# Side chains at the interface of a nanobody and a SnoaL-like protein

The target was a SnoaL-like domain-containing protein from Sphingomonas.

Target sequence: MKFERTKARPVGADDERAIIAVLLRYATGIDSRDWPLFRTCFSDDFEADYGSFGKWRGPREITDYMRQAHAHLGPTLHRLTNFTVEDDSTHVRARSYVDALLMPLATGGPIHRGIGWYDDQMVRTSEGWKIARRQFTPVRLA

Starting nanobody, numbered sequentially along the chain: EVQLVESGGGVVQPGGSLRLSCVASRITVSDYWMAWYRQTPGNQRDWLATIDAIGLIFYADSVKGRFTVSRDNAKNTVYLQMNSLRPEDTALYYCRDETDGYWGQGTLVTVSS

A model of the two together, with the target as the first chain:
Amino acid sequence: MKFERTKARPVGADDERAIIAVLLRYATGIDSRDWPLFRTCFSDDFEADYGSFGKWRGPREITDYMRQAHAHLGPTLHRLTNFTVEDDSTHVRARSYVDALLMPLATGGPIHRGIGWYDDQMVRTSEGWKIARRQFTPVRLA
Amino acid sequence: EVQLVESGGGVVQPGGSLRLSCVASRITVSDYWMAWYRQTPGNQRDWLATIDAIGLIFYADSVKGRFTVSRDNAKNTVYLQMNSLRPEDTALYYCRDETDGYWGQGTLVTVSS
Repeated sequence: MKFERTKARPVGADDERAIIAVLLRYATGIDSRDWPLFRTCFSDDFEADYGSFGKWRGPREITDYMRQAHAHLGPTLHRLTNFTVEDDSTHVRARSYVDALLMPLATGGPIHRGIGWYDDQMVRTSEGWKIARRQFTPVRLA
Repeated sequence: EVQLVESGGGVVQPGGSLRLSCVASRITVSDYWMAWYRQTPGNQRDWLATIDAIGLIFYADSVKGRFTVSRDNAKNTVYLQMNSLRPEDTALYYCRDETDGYWGQGTLVTVSS
């Protein structure tokens, strides 16, 4: 007999689709510089841990950070993949990979990449699903 | 007009270290994407490293682990710390404003025994 870790179960298909849509809205908000849209992704008590890059509380702080990070930058494409969404009987959790293309505004330089993954805790609110906690794990900045 | 002035180049032995400086005027380096490049005669300028507006740093594989970028916002200066220098690091080193595309005039680094 094997001892198993806390069992995780798939969420229902409609919830999975809605949660993935929130993660994609995050990327759309950044890439279109639509900060009102971006801000809708987070719960009021949101907490972010981006490691040495920063820690933020609430939708305002993460939005201010992302707006500043992209203020003098050319086009960006935050490409998300490898979604998983699980209910571990305590929290609804999502994981996604990010491979962000970051293009300086000046021409002739490299396209930069921010590569890593997000671990997200999701909550259902009266306004739909929201990200309540996020941890970003960087793999490569190139 | 944006002006970028590199300094700190010189002659150094293999395995040695140098720190280059890029002093900017007419822009605030902490708001901008700033980069280091180098060029050898007859070749295109090669990108080495970029520091973005929030302090994230991107490195070319050829220098990762040996070169470190930093900045001093009070002095409006970006640095390139170069360690474990090799003869193939011999080049003219440039600072660039990746927002507006302005270049400095360069500082020469020679690594020879």

The structures and binding effects described here may be plausible, but all were computed and none was measured.

## The CDR2 tip and the aromatic residues of CDR1

The first variant combined D52N and I54V in CDR2, for a predicted gain in binding over the starting design. The binder's Ile54 had rested against Tyr65, Gln68 and Ala69 on a target helix, and valine, one carbon smaller, reached the same residues. Neither aspartate nor asparagine at binder position 52 made a lasting contact. A better fit against the helix or the removal of a negative charge could have helped, but the contacts did not distinguish these possibilities. Both replacements were carried forward.

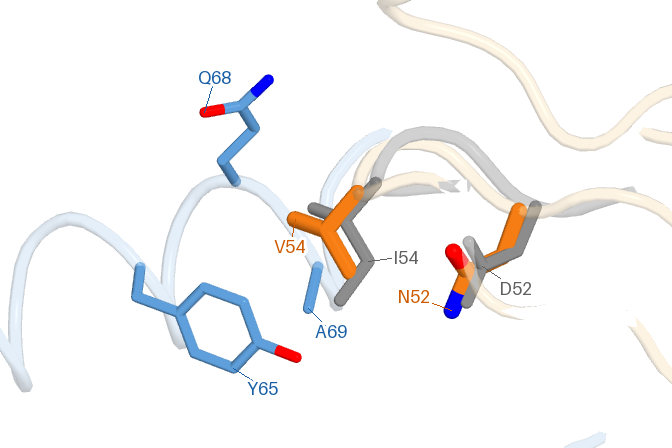
D52N and I54V near target Tyr65, Gln68 and Ala69, with old side chains in gray, new ones in orange and target residues in blue. Throughout, dashed lines are the polar contacts of just the one model drawn; the text counts only contacts that most of the models share.

W33L, in CDR1, was predicted to impair binding relative to the best design so far. The binder's tryptophan had spanned target Leu73, Leu102 and His112. Leucine kept Leu73 and picked up Pro104 but no longer reached the other two. This patch probably needed the broad surface of an indole ring, which a smaller hydrophobic group could not supply. Trp33 stayed.

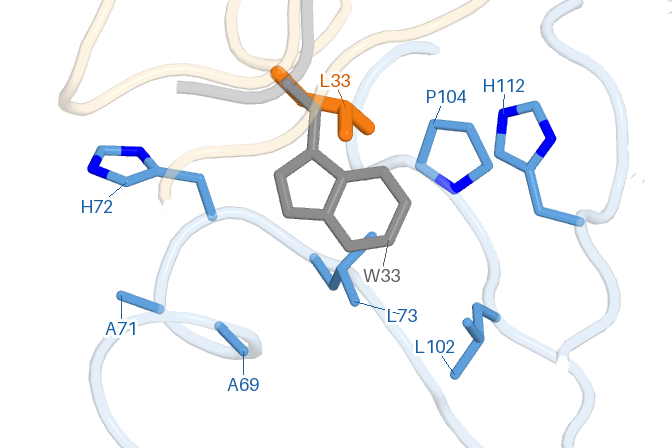
W33L among target residues including Leu73, Leu102, Pro104 and His112.

Pairing Y32K with R96K gave a large predicted loss. Before the change, the binder's Tyr32 lay against target His72, and its Arg96, in CDR3, formed a hydrogen bond to the backbone of target Thr107. The variant could not be placed reliably on the target, so its contacts were unknown. Lysine offers neither tyrosine's ring nor arginine's flat, hydrogen-bonding guanidinium group, and either difference might have mattered. Neither replacement was kept.

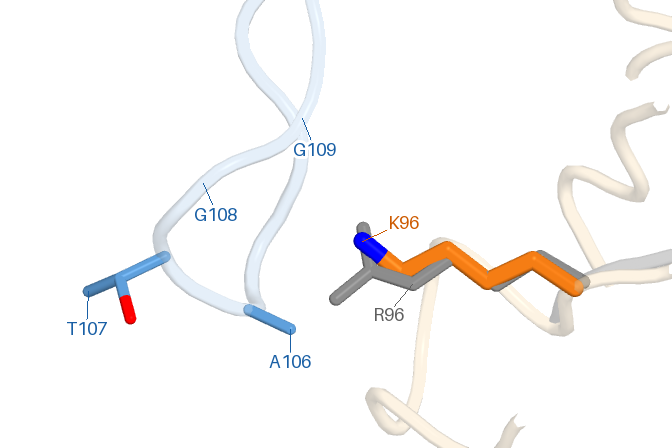
R96K beside the target loop from Ala106 to Gly109.

A variant carrying Y32A and D97G was also set aside, with a predicted loss. Alanine at binder position 32 gave up the packing against target His72, while position 97 only grazed target Ala106 as either aspartate or glycine. The missing ring was the visible difference, although glycine could also have loosened CDR3.

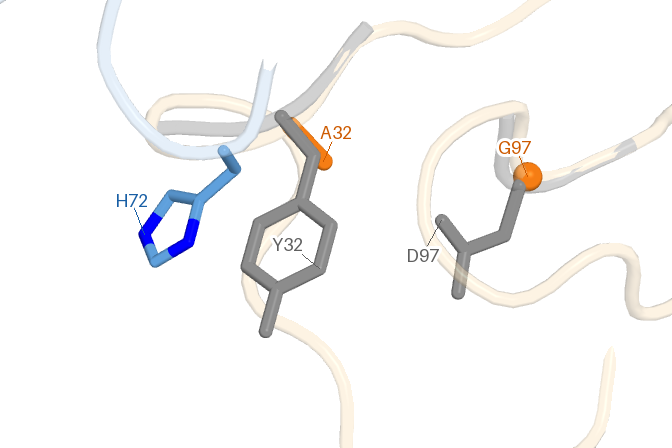
Y32A and D97G, shown with target His72.

G55R was predicted to improve binding. Neither glycine nor arginine at this CDR2 position held a steady contact with the target, but other binder residues shifted. Asn52 gained a hydrogen bond to the backbone of target Ala69. Trp33 gained one to the backbone of target Ala71, and traded its packing on Leu102 for His72. The benefit therefore seemed indirect, perhaps arising from a change in the shape of CDR2 once its flexible glycine was gone. Arg55 joined Asn52 and Val54 in the best design so far.

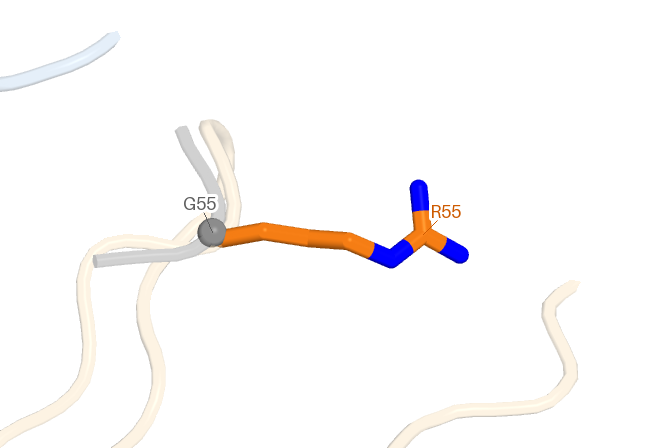
G55R, with no target residue near enough to be drawn.

## Along the target helix and His72

With D31H and T99S together, predicted binding was essentially unchanged. Binder position 31 only brushed target His72 before and after. At binder position 99, serine retained threonine's packing on His72 and its hydrogen bond to that residue's backbone, though the main-chain bond to target Ala106 disappeared. The binder's Trp33 also slipped off His72. Threonine's extra methyl group appeared dispensable, but the pair offered no advantage and was not adopted.

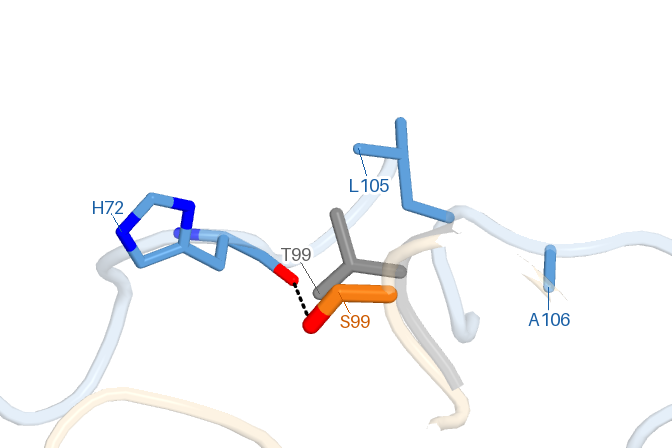
T99S beside target His72, Leu105 and Ala106.

A large predicted loss followed V54I and Y59N. The restored isoleucine touched the same target residues as valine: Tyr65, Gln68 and Ala69. Binder position 59 stayed peripheral, skimming target Ala142 as tyrosine and both Leu141 and Ala142 as asparagine. Elsewhere, the binder's Asn52 lost its bond to Ala69, and Trp33 moved from His72 back to Leu102. The extra bulk at 54 may have displaced the loop, or removing Tyr59 may have weakened its support. Both replacements were dropped.

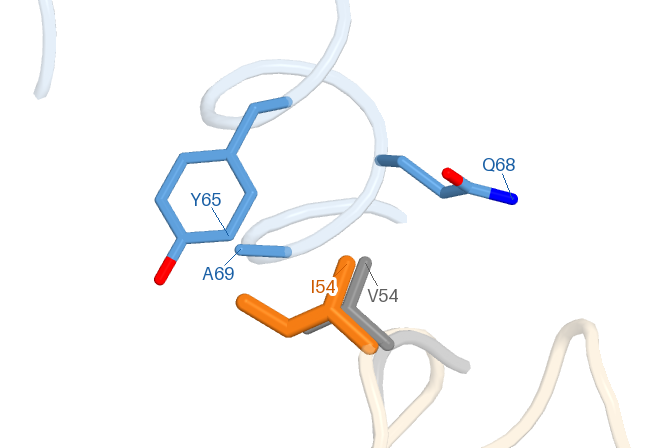
V54I against target Tyr65, Gln68 and Ala69.

In CDR3, T99G with G101Y was predicted to impair binding severely. The binder's Thr99 had linked target His72 and Ala106 through hydrogen bonds, whereas glycine made only glancing contact with His72 and Leu105. The new Tyr101 packed against target Ala106 and Thr107, where glycine had hardly reached. Meanwhile, the binder's Asn52 lost its bond to target Ala69, and Trp33 switched its bond from Ala71 to Ala69. The added aromatic surface seemingly could not offset these disruptions, or itself contributed to them, and the variant was discarded.

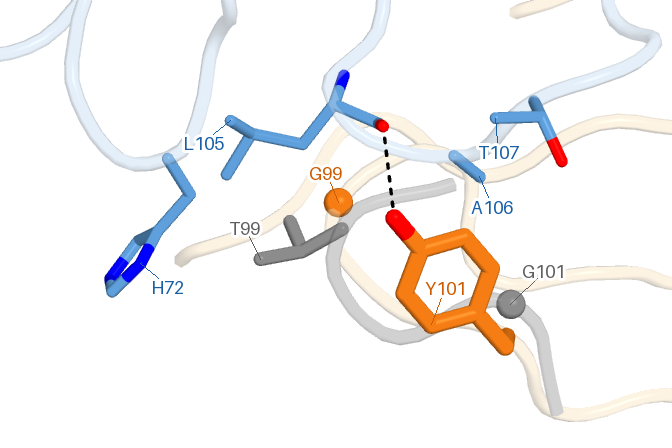
T99G and G101Y near target His72, Leu105, Ala106 and Thr107.

Combining L56Y and D97S produced a large predicted loss as well. The binder's Leu56 had packed against target Phe53 and Leu141. Tyrosine kept both and added packing and a hydrogen bond with target Tyr65, while binder position 97 remained at the fringe of Ala106. However, the bonds from the binder's Trp33 and Asn52 to the target backbone were gone. The larger ring may have pushed CDR2 out of position, though an effect of Ser97 on CDR3 could not be excluded. New local contacts had not made a better design, and neither replacement was retained.

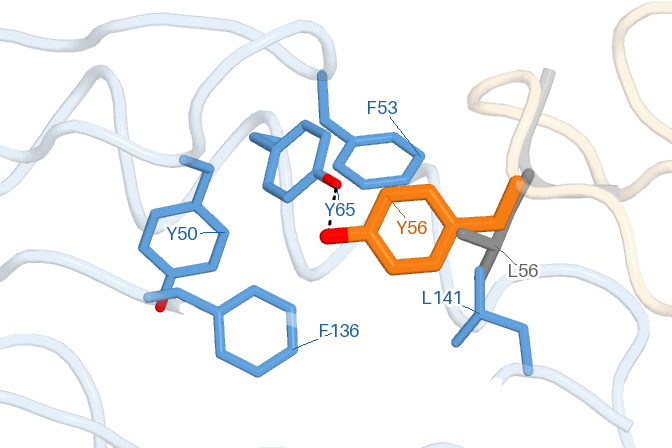
L56Y among target residues including Phe53, Tyr65 and Leu141.

D31N together with V54I was predicted to impair binding. Asn31 in the binder made only faint contact with target Ala71 and His72, much as aspartate had with His72, and Ile54 covered the same helix residues as valine. As in the earlier V54I variant, Asn52 lost its bond to target Ala69 and Trp33 exchanged His72 for Leu102. The repetition suggested that valine fitted better here, although position 54 was never changed alone. Asp31 and Val54 remained.

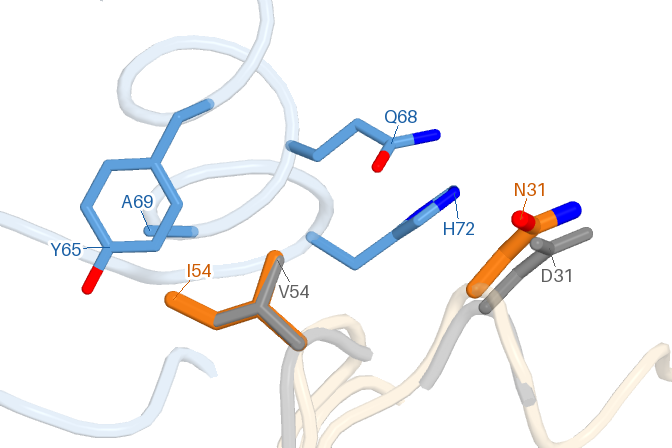
V54I and D31N with target Tyr65, Gln68, Ala69 and His72.

## The target loop around Ala106 and the strand at His112

On its own, R96L caused a large predicted loss. Leucine's side chain could not replace the hydrogen bond from the binder's Arg96 to the backbone of target Thr107, and it found no stable contact. The binder's Glu98 gained contacts with target Pro104 and His112 but lost its main-chain bond to Leu105, and Asn52 again let go of Ala69. Arginine, which was kept, probably anchored CDR3 to this loop, a reading also consistent with the variant containing R96K.

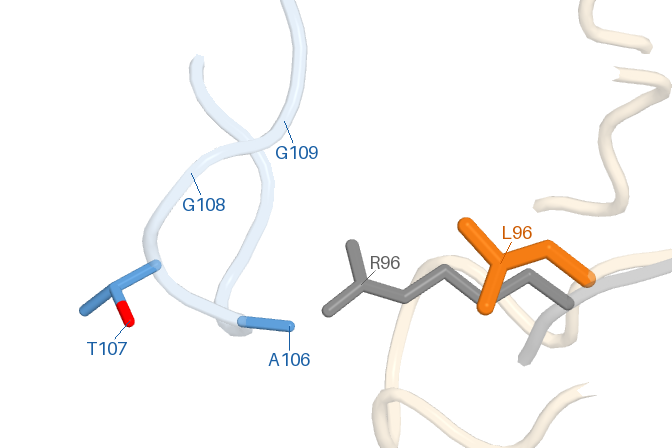
R96L next to target Ala106, Thr107, Gly108 and Gly109.

E98D made no appreciable difference to predicted binding. The binder's Glu98 had formed main-chain hydrogen bonds with target Leu105 and Ala106. Aspartate kept the bond to Ala106, and the framework residue Trp47 gained packing on target Ala142. Because position 98 bound through its backbone, shortening the side chain while preserving its charge may have cost little. The best design so far kept Glu98.

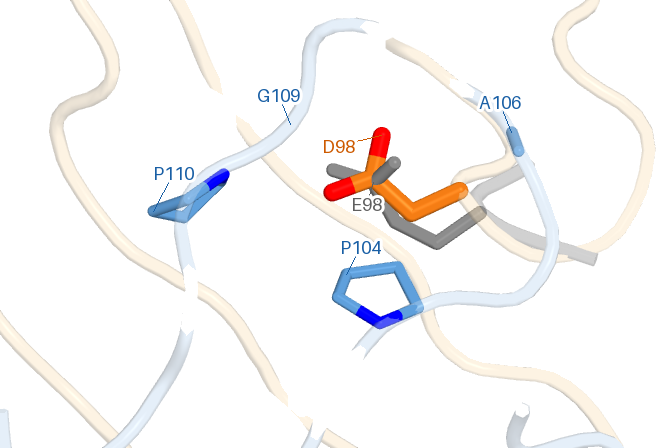
E98D near target Pro104, Ala106, Gly109 and Pro110.

The pair D31L and T50Y was predicted to impair binding greatly, and was rejected. The binder's Thr50 had both packed against and hydrogen-bonded to target His112, while Asp31 had scarcely met His72. No dependable model of the new complex emerged. Crowding by tyrosine in a space suited to threonine was a reasonable explanation, but Leu31 could not be ruled out.

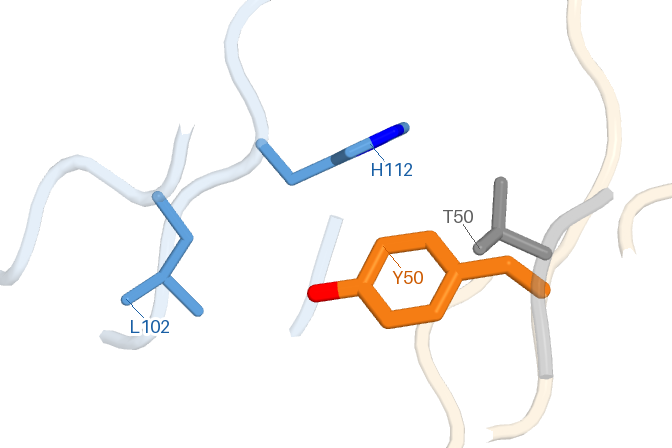
T50Y beside target Leu102 and His112.

T99S with D100V left predicted binding about where it was. The binder's Ser99 preserved the hydrogen bonds to target His72 and Ala106, while its packing shifted from His72 to Leu105. Trp33 also lost touch with His72. Binder position 100 lay at the edge of Ala106 whether acidic or hydrophobic, suggesting that its side chain contributed little. The pair was not carried forward.

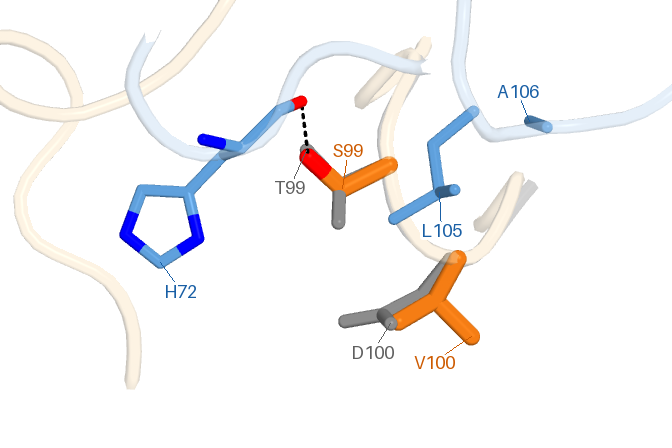
T99S and D100V near target His72, Leu105 and Ala106.

For D97A combined with E98R, the result was a large predicted loss. Originally, the binder's Asp97 had only slight contact with target Ala106, and Glu98 paired with the backbone of Leu105 and Ala106. The variant's placement was too uncertain to assign contacts. Removing both acidic groups and adding a long, positive side chain near Arg96 may have distorted CDR3. Both original residues stayed.

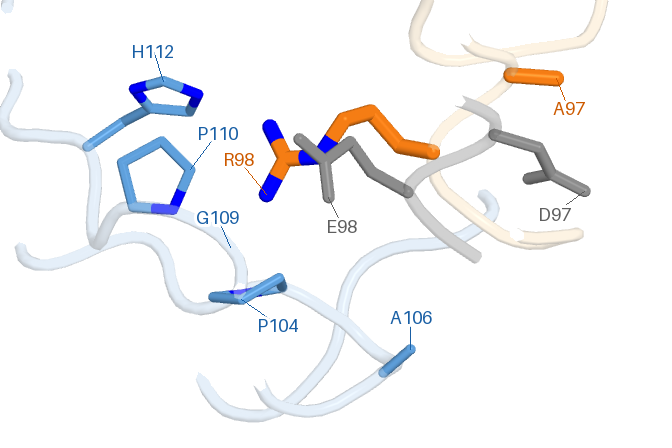
E98R and D97A near target Pro104, Ala106, Pro110 and His112.

Bringing E98D and T99S together gave a predicted gain, and both were adopted. The binder's Asp98 held the same main-chain bonds to target Leu105 and Ala106 as glutamate had. Ser99 kept its packing and hydrogen bond at target His72 but lost the bond to Ala106, and Trp33 no longer packed on His72. E98D alone had been neutral, as had T99S with other partners. The two smaller residues may have settled better together, but the contacts did not explain the gain.

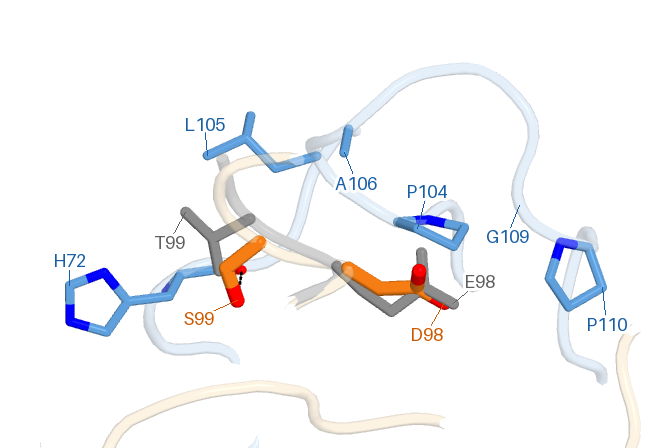
E98D and T99S with target His72 and loop residues including Leu105 and Ala106.

## What this target wants from a binder

The best design overall carried D52N, I54V, G55R, E98D and T99S. It showed a large predicted gain over the starting nanobody, with a confidently modelled interface.

Final sequence: EVQLVESGGGVVQPGGSLRLSCVASRITVSDYWMAWYRQTPGNQRDWLATINAVRLIFYADSVKGRFTVSRDNAKNTVYLQMNSLRPEDTALYYCRDDSDGYWGQGTLVTVSS

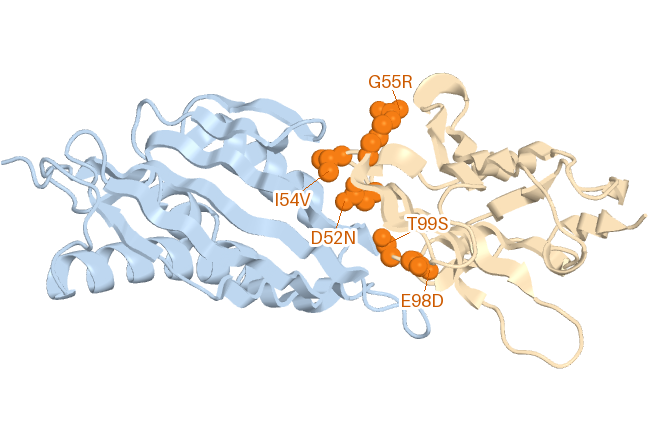
The final complex, with the target in pale blue, the binder in pale orange and side chains that differ from the start as orange spheres.

The predictions favored a broad aromatic surface around target Leu73 and His112, supplied by the binder's Trp33, with a small hydroxyl-bearing Thr50 bonded to His112. The binder's Tyr32 covered target His72. Its Trp47 and Phe58 extended the packing across target Leu102, Pro110, His112, Leu141 and Ala142, and its Asp61 formed a salt bridge with target Arg140, though these three binder residues were never varied.

In CDR2, the models preferred compact hydrophobic residues, with Val54 against the target helix and Leu56 against Phe53. Asn52 bonded to the backbone of target Ala69, and Arg55 appeared to help indirectly. In CDR3, they favored Arg96 for the backbone of target Thr107, an acidic residue at 98 whose main chain paired with Leu105 and Ala106, and a small hydroxyl-bearing residue at 99 for His72. Aspartate and serine did best there as a pair.

The predictions argued most directly against leucine at binder positions 33 and 96. With less certainty, since the replacements came in pairs, they also disfavored added bulk at 50, 54, 56 or 101, loss of the tyrosines at 32 or 59, replacement of Asp97, arginine at 98 and glycine at 99. Across these variants, preserving hydrogen bonds to the target's backbone was generally a better guide to predicted binding than adding side-chain contacts.